# Editing a nanobody against an Enterobacterales tail assembly chaperone

A phenylalanine on a loop is the most distinctive residue of this site on the tail assembly chaperone from Enterobacterales. The rest of the surface is mostly helical, mixing charged side chains with serines, alanines and leucines.

Target sequence: MAKKVCFNPNPTFSIPVMIPRAGDDDGELIITFKNKQRAELEALEKALSEKLAAQREENKFTNEPTADYLMEICQGWELPEEFNRDNVITLLENYARAFDSISSAYTREMMAIREKN

Starting nanobody: EVQLLESGGGEVQPGGSLRLSCAASGFIFRLSGLSWYRQAPGKQREWVSTIILQEYKFYAESVKGRFTISRDNAKNTLYLQMSSLRAEDTAVYYCARENLAGGGAVRGDDLDVWGQGTLVTVKP

Every structure and outcome here is a computed prediction, untested by experiment. Numbering runs sequentially along each chain and follows no antibody scheme. Each mutant is made from the best design so far, the template, and compared with it.

## p.Gln54Gly in CDR2

The p.Gln54Gly mutant ranks better than the starting design and becomes the template. The starting nanobody cannot be placed reliably on the target, so there are no old contacts to compare, and Gly54 makes no lasting contact of its own. Glycine may let CDR2 adopt a more suitable backbone shape, but the contacts do not explain the gain.

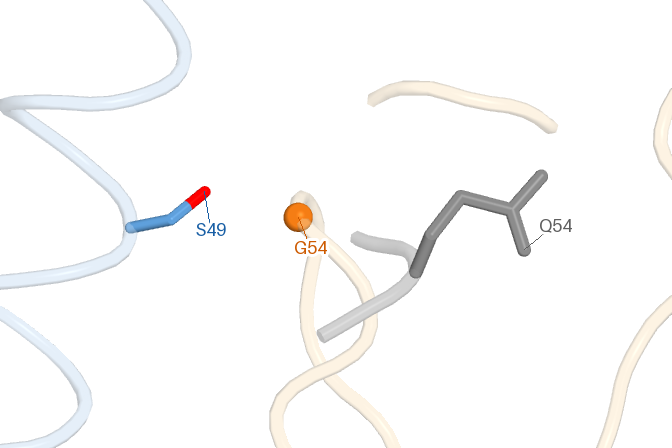
Close-up of p.Gln54Gly, with the old side chain in gray, the new residue in orange and target Ser49 in blue. Each close-up shows one of several predicted models, with close polar atoms joined by dashes; the text counts only contacts that most of the models share.

## p.Leu53Tyr in CDR2

With p.Leu53Tyr the design ranks worse. Leu53 rests against target Leu48 and Ser49, and its backbone hydrogen-bonds to that serine. Tyrosine touches the same residues but loses the bond, which suggests that the larger, flat ring fits this patch less comfortably. Leucine stays.

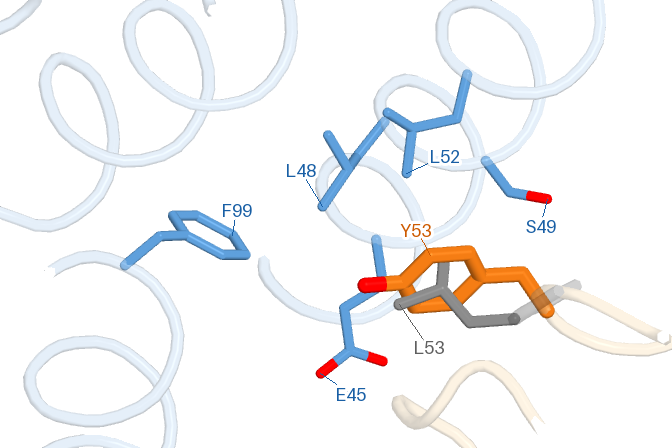
The p.Leu53Tyr edit beside target Glu45, Leu48, Ser49, Leu52 and Phe99.

## p.Leu31His in CDR1

The p.Leu31His edit ranks worse and is dropped. Leu31 lies against target Glu45 and Thr107. Histidine keeps those contacts and adds hydrogen bonds to both, while binder Val106 picks up target Phe61. The added contacts do not account for the result; perhaps the new bonds fail to repay the cost of stripping water from a polar ring.

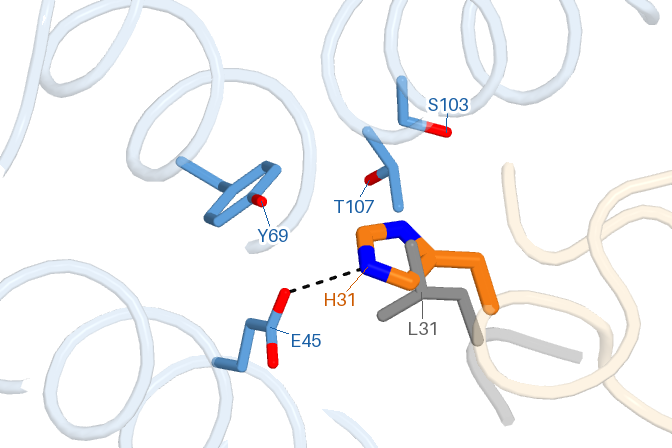
The p.Leu31His edit with target Glu45, Tyr69, Ser103 and Thr107.

## p.Asn99Arg in CDR3

The mutant carrying p.Asn99Arg ranks worse, leaving the template unchanged. Asn99 hydrogen-bonds to the backbone of target Ala96, whereas with arginine the nanobody has no dependable placement. Target Arg97 is next door, so a long, positive side chain may be repelled or crowded here.

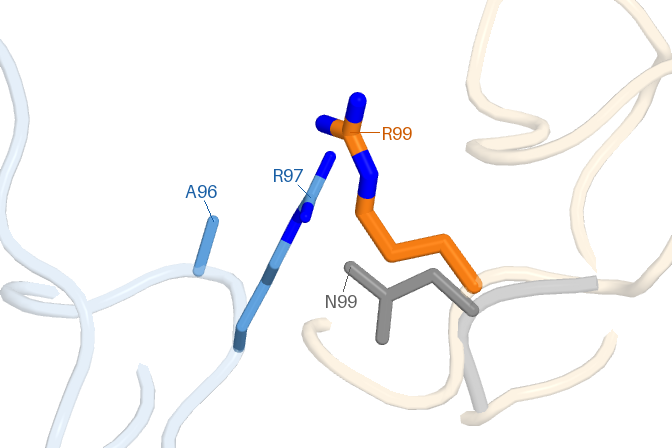
The p.Asn99Arg edit next to target Ala96 and Arg97.

## p.Ile28Ser in CDR1

Introducing p.Ile28Ser makes the design rank worse. Ile28 sits against target Ser104 and Thr107, while serine only grazes target Asp100 and Ser104. Binder Leu31 also loses target Thr107, although binder Glu98 gains a salt bridge to target Arg56. CDR1 probably needs nonpolar bulk to settle on this helix, and isoleucine is retained.

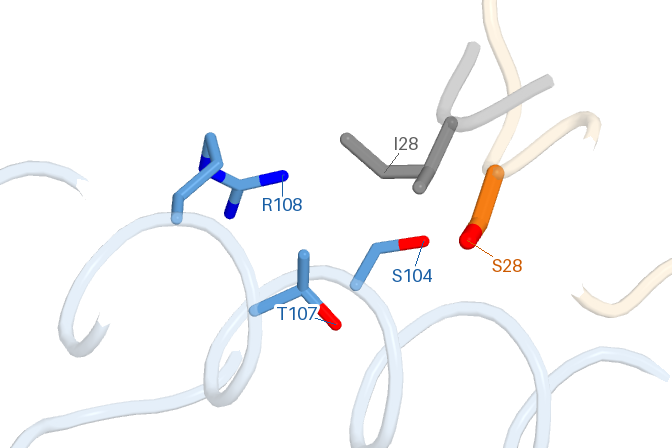
Target Ser104, Thr107 and Arg108 around the p.Ile28Ser edit.

## p.Glu55Asp in CDR2

The p.Glu55Asp mutant ranks better and takes over as the template, with Gly54 carried along. Neither acid holds a contact with the target. Elsewhere, binder Glu98 gains a salt bridge to target Arg56, and binder Leu31 leaves target Glu45. The shorter side chain may adjust how the loops sit, but the bridge is no guarantee of improvement, since it also appears with p.Ile28Ser.

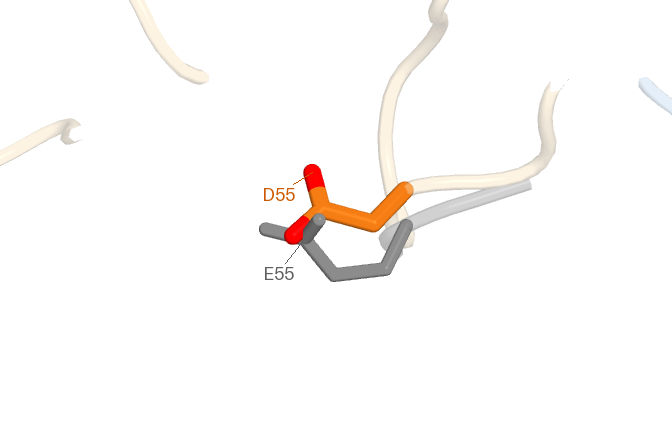
The p.Glu55Asp edit, with no target residue near enough to draw.

## p.Ala101Gly in CDR3

With p.Ala101Gly the ranking is about the same, so alanine stays. Ala101 only brushes target Asn63, Thr66 and Phe99. Glycine is similarly tentative, adding a faint touch on target Ala96. The methyl group seems to contribute little.

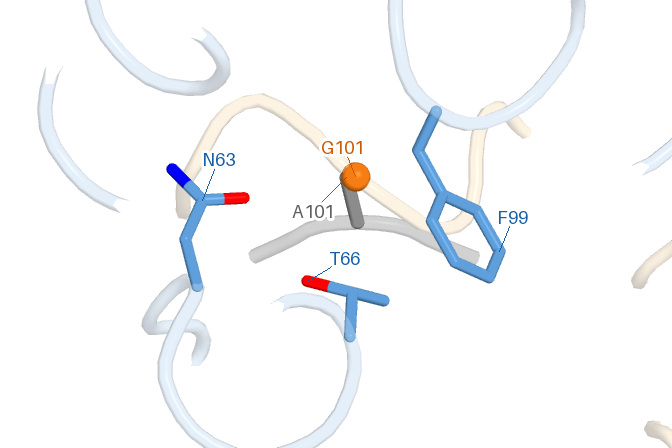
The p.Ala101Gly edit near target Asn63, Thr66 and Phe99.

## p.Gly102Tyr in CDR3

The p.Gly102Tyr mutant ranks roughly level with the template and is not adopted. The backbone of Gly102 hydrogen-bonds to target Asn63. Tyrosine instead lies against target Phe61 and Asn63, both loop residues. Trading a hydrogen bond for aromatic packing appears to be an even exchange here.

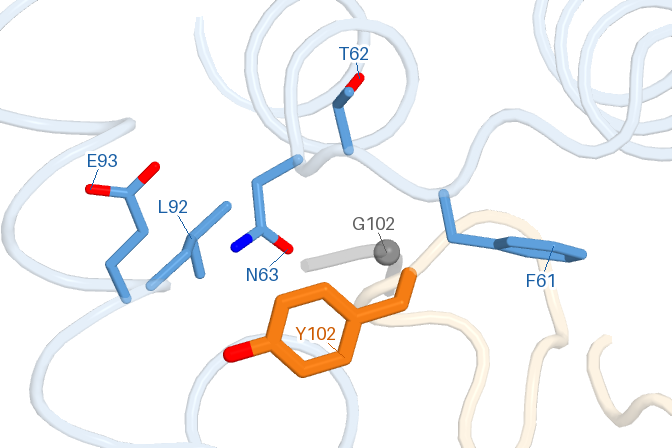
The p.Gly102Tyr edit with target Phe61, Thr62, Asn63, Leu92 and Glu93.

## p.Leu53Val in CDR2

The p.Leu53Val edit ranks far worse and is discarded. Leucine spans target Leu48 and Ser49, but valine reaches only the serine. Binder Thr50 also loses its packing against target Arg56, while binder Leu31 regains target Glu45. Valine is probably too short to keep the hydrophobic contact, and the disturbance seems to spread through CDR2.

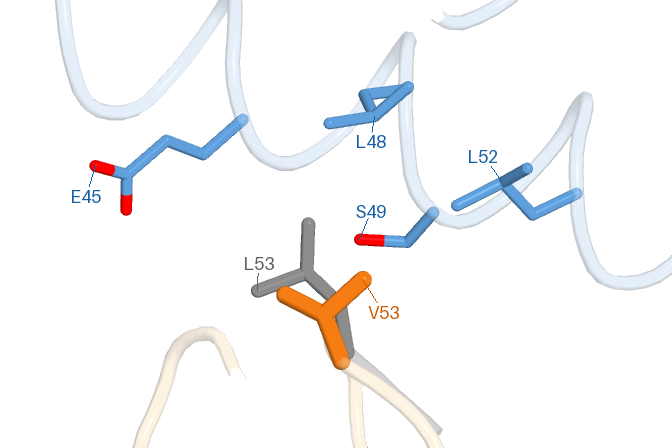
Target Glu45, Leu48, Ser49 and Leu52 around the p.Leu53Val edit.

## p.Arg107Gly in CDR3

After p.Arg107Gly the design ranks much as before, and the template stands. Neither arginine nor glycine engages the target consistently. The salt bridge from binder Arg97 to target Asp100 disappears without an evident penalty, so that pairing may be dispensable in this mutant.

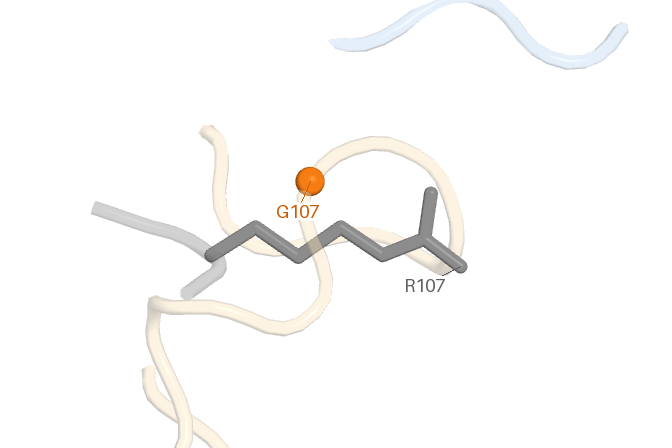
The p.Arg107Gly edit, with the old binder laid onto the new pose and no target residue close enough to show.

## p.Phe58Asp in CDR2

The p.Phe58Asp mutant ranks far worse. Phe58 covers target Ala53, Arg56 and Glu57, and with aspartate the complex no longer has a trustworthy pose. The edit removes a broad nonpolar face and puts a negative charge near target Glu57, either of which could be responsible. Phenylalanine is kept.

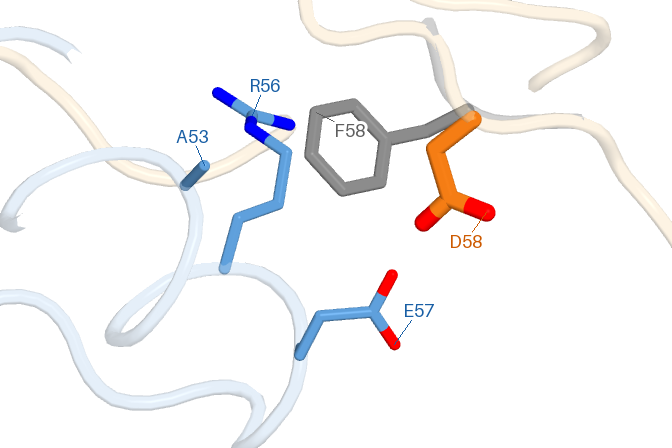
The p.Phe58Asp mutant laid onto the earlier design's pose, with target Ala53, Arg56 and Glu57.

## p.Asn99Leu in CDR3

With p.Asn99Leu the design ranks better, and Leu99 joins Gly54 and Asp55 in the template. The hydrogen bond to the backbone of target Ala96 gives way to packing against target Arg97. An arginine has a hydrocarbon stem as well as a charged tip, so it may welcome a neutral, nonpolar neighbor. That reading also fits the poorer showing of p.Asn99Arg.

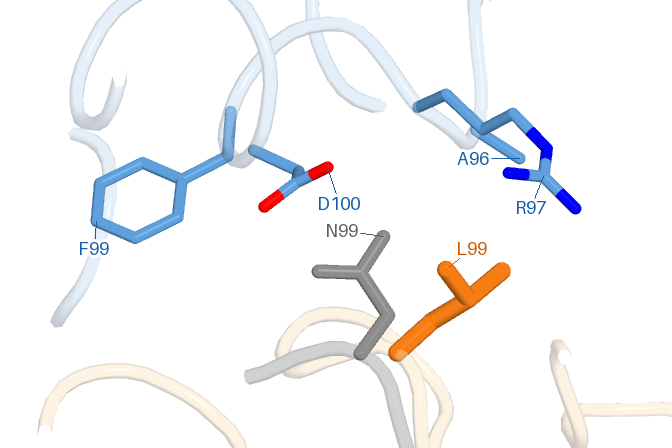
The p.Asn99Leu edit among target Ala96, Arg97, Phe99 and Asp100.

## p.Leu53Ile in CDR2

The p.Leu53Ile edit ranks worse, so leucine remains. Like valine, isoleucine keeps target Ser49 but loses target Leu48, and binder Leu31 again picks up target Glu45. Isoleucine matches leucine in size but branches closer to the backbone. Taken with the valine and tyrosine mutants, this suggests that the position depends on leucine's particular shape.

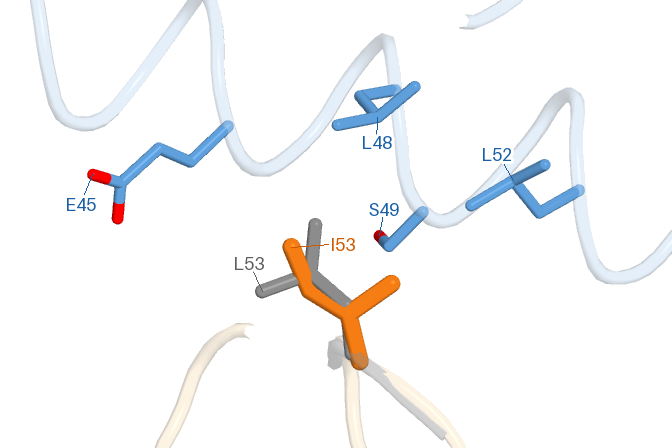
The p.Leu53Ile edit beside target Glu45, Leu48, Ser49 and Leu52.

## p.Phe58Tyr in CDR2

The mutant with p.Phe58Tyr ranks worse and is set aside. In this template Phe58 lies on target Ala53 and Arg56, and tyrosine holds only the arginine. Binder Ile52 loses target Ala53, binder Tyr56 loses target Glu50, and the bridge from binder Glu98 to target Arg56 breaks. New contacts from binder Leu53 to target Glu45 and binder Ala101 to target Phe99 do not compensate. The hydroxyl probably nudges CDR2 out of a snug fit.

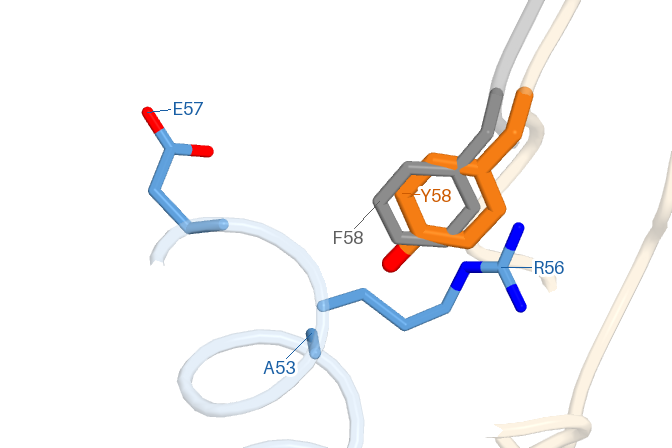
Target Ala53, Arg56 and Glu57 around the p.Phe58Tyr edit.

## p.Arg30His in CDR1

The p.Arg30His edit leaves the ranking about where it is, and arginine stays. The salt bridge from Arg30 to target Glu45 becomes a hydrogen bond from histidine. A polar partner for this glutamate may be enough, even without a full positive charge.

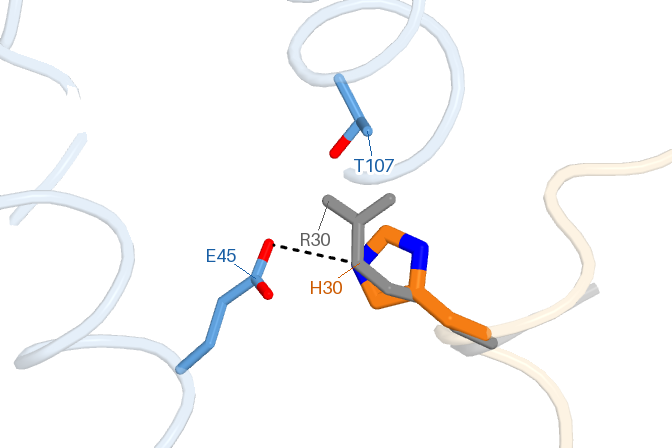
The p.Arg30His edit with target Glu45 and Thr107.

## p.Arg97Ser in CDR3

With p.Arg97Ser the design ranks far worse, and the edit is rejected. Binder Arg97 forms a salt bridge with target Asp100, despite lying near the target's own positively charged Arg97. Serine makes no persistent contact, and the pose shifts: binder Ile28 leaves target Ser104 and Thr107, while binder Leu53 gains target Glu45. Since p.Arg107Gly loses the same bridge at little cost, binder Arg97 probably also helps support the loops or orient the nanobody.

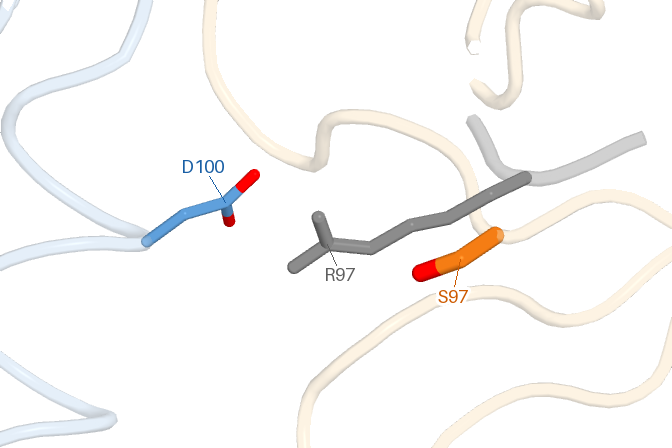
The binder's p.Arg97Ser edit next to target Asp100.

## p.Tyr56Ala in CDR2

The p.Tyr56Ala mutant ranks worse, so tyrosine is retained. Tyr56 stretches over target Ser49, Glu50 and Ala53, whereas alanine only skims the last of these. The likely cost is the helix surface that the ring covers and a methyl group cannot.

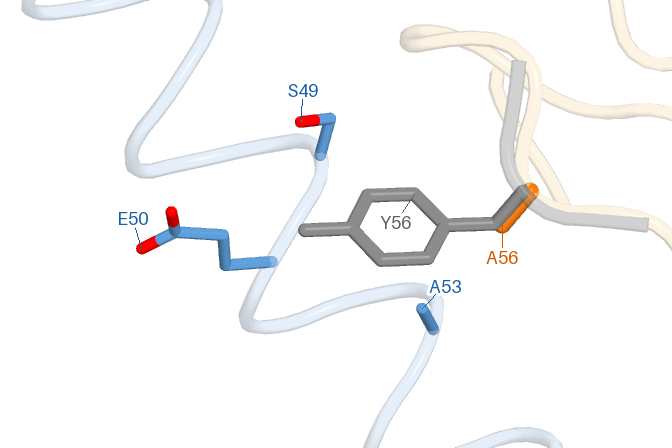
The p.Tyr56Ala edit with target Ser49, Glu50 and Ala53.

## The design with p.Gln54Gly, p.Glu55Asp and p.Asn99Leu

The best design overall carries these three edits. It ranks far better than the starting nanobody, and its interface is predicted with confidence.

Final sequence: EVQLLESGGGEVQPGGSLRLSCAASGFIFRLSGLSWYRQAPGKQREWVSTIILGDYKFYAESVKGRFTISRDNAKNTLYLQMSSLRAEDTAVYYCARELLAGGGAVRGDDLDVWGQGTLVTVKP

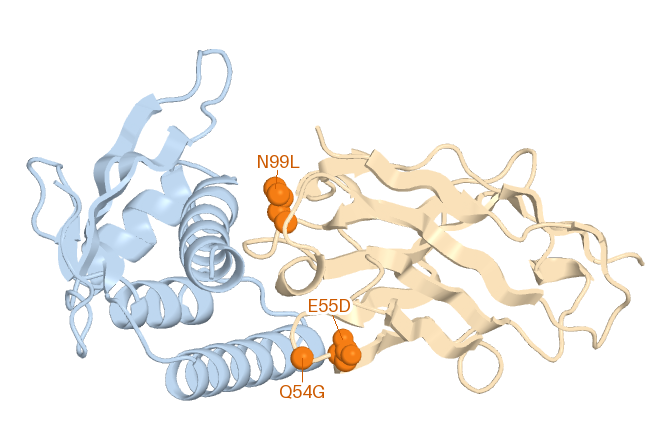
The whole final complex, with the target in pale blue, the binder in pale orange and the side chains that differ from the start as orange spheres.

## What this target wants from a binder

The predictions favor a closely fitted, largely nonpolar CDR2 against the target's helical stretch from Leu48 to Arg56. That means leucine at binder position 53, a broad side chain such as tyrosine at 56, and phenylalanine at 58. Binder Ile52 adds packing, and binder Thr50 and Glu98 give target Arg56 polar partners, though these are untested by edits. Glycine at binder position 54 and aspartate at 55 are preferred without steady contacts, perhaps through loop shape.

In CDR1, the predictions favor nonpolar Ile28 and Leu31 against target Thr107, with arginine or histidine at 30 facing target Glu45. In CDR3, they favor arginine at 97 near target Asp100 and leucine at 99 against target Arg97. Binder Leu100 on target Phe99 and binder Asp112 paired with target Arg97 complete the modelled interface, also untested. Binder positions 101, 102 and 107 tolerate the substitutions tried.

The changes to avoid in the binder are early branching or an aromatic ring at 53, an acid or added hydroxyl at 58, small side chains at 28, 56 and 97, histidine at 31 and arginine at 99. On this surface, preserving the fit of the nonpolar side chains appears to do more for predicted binding than adding hydrogen bonds.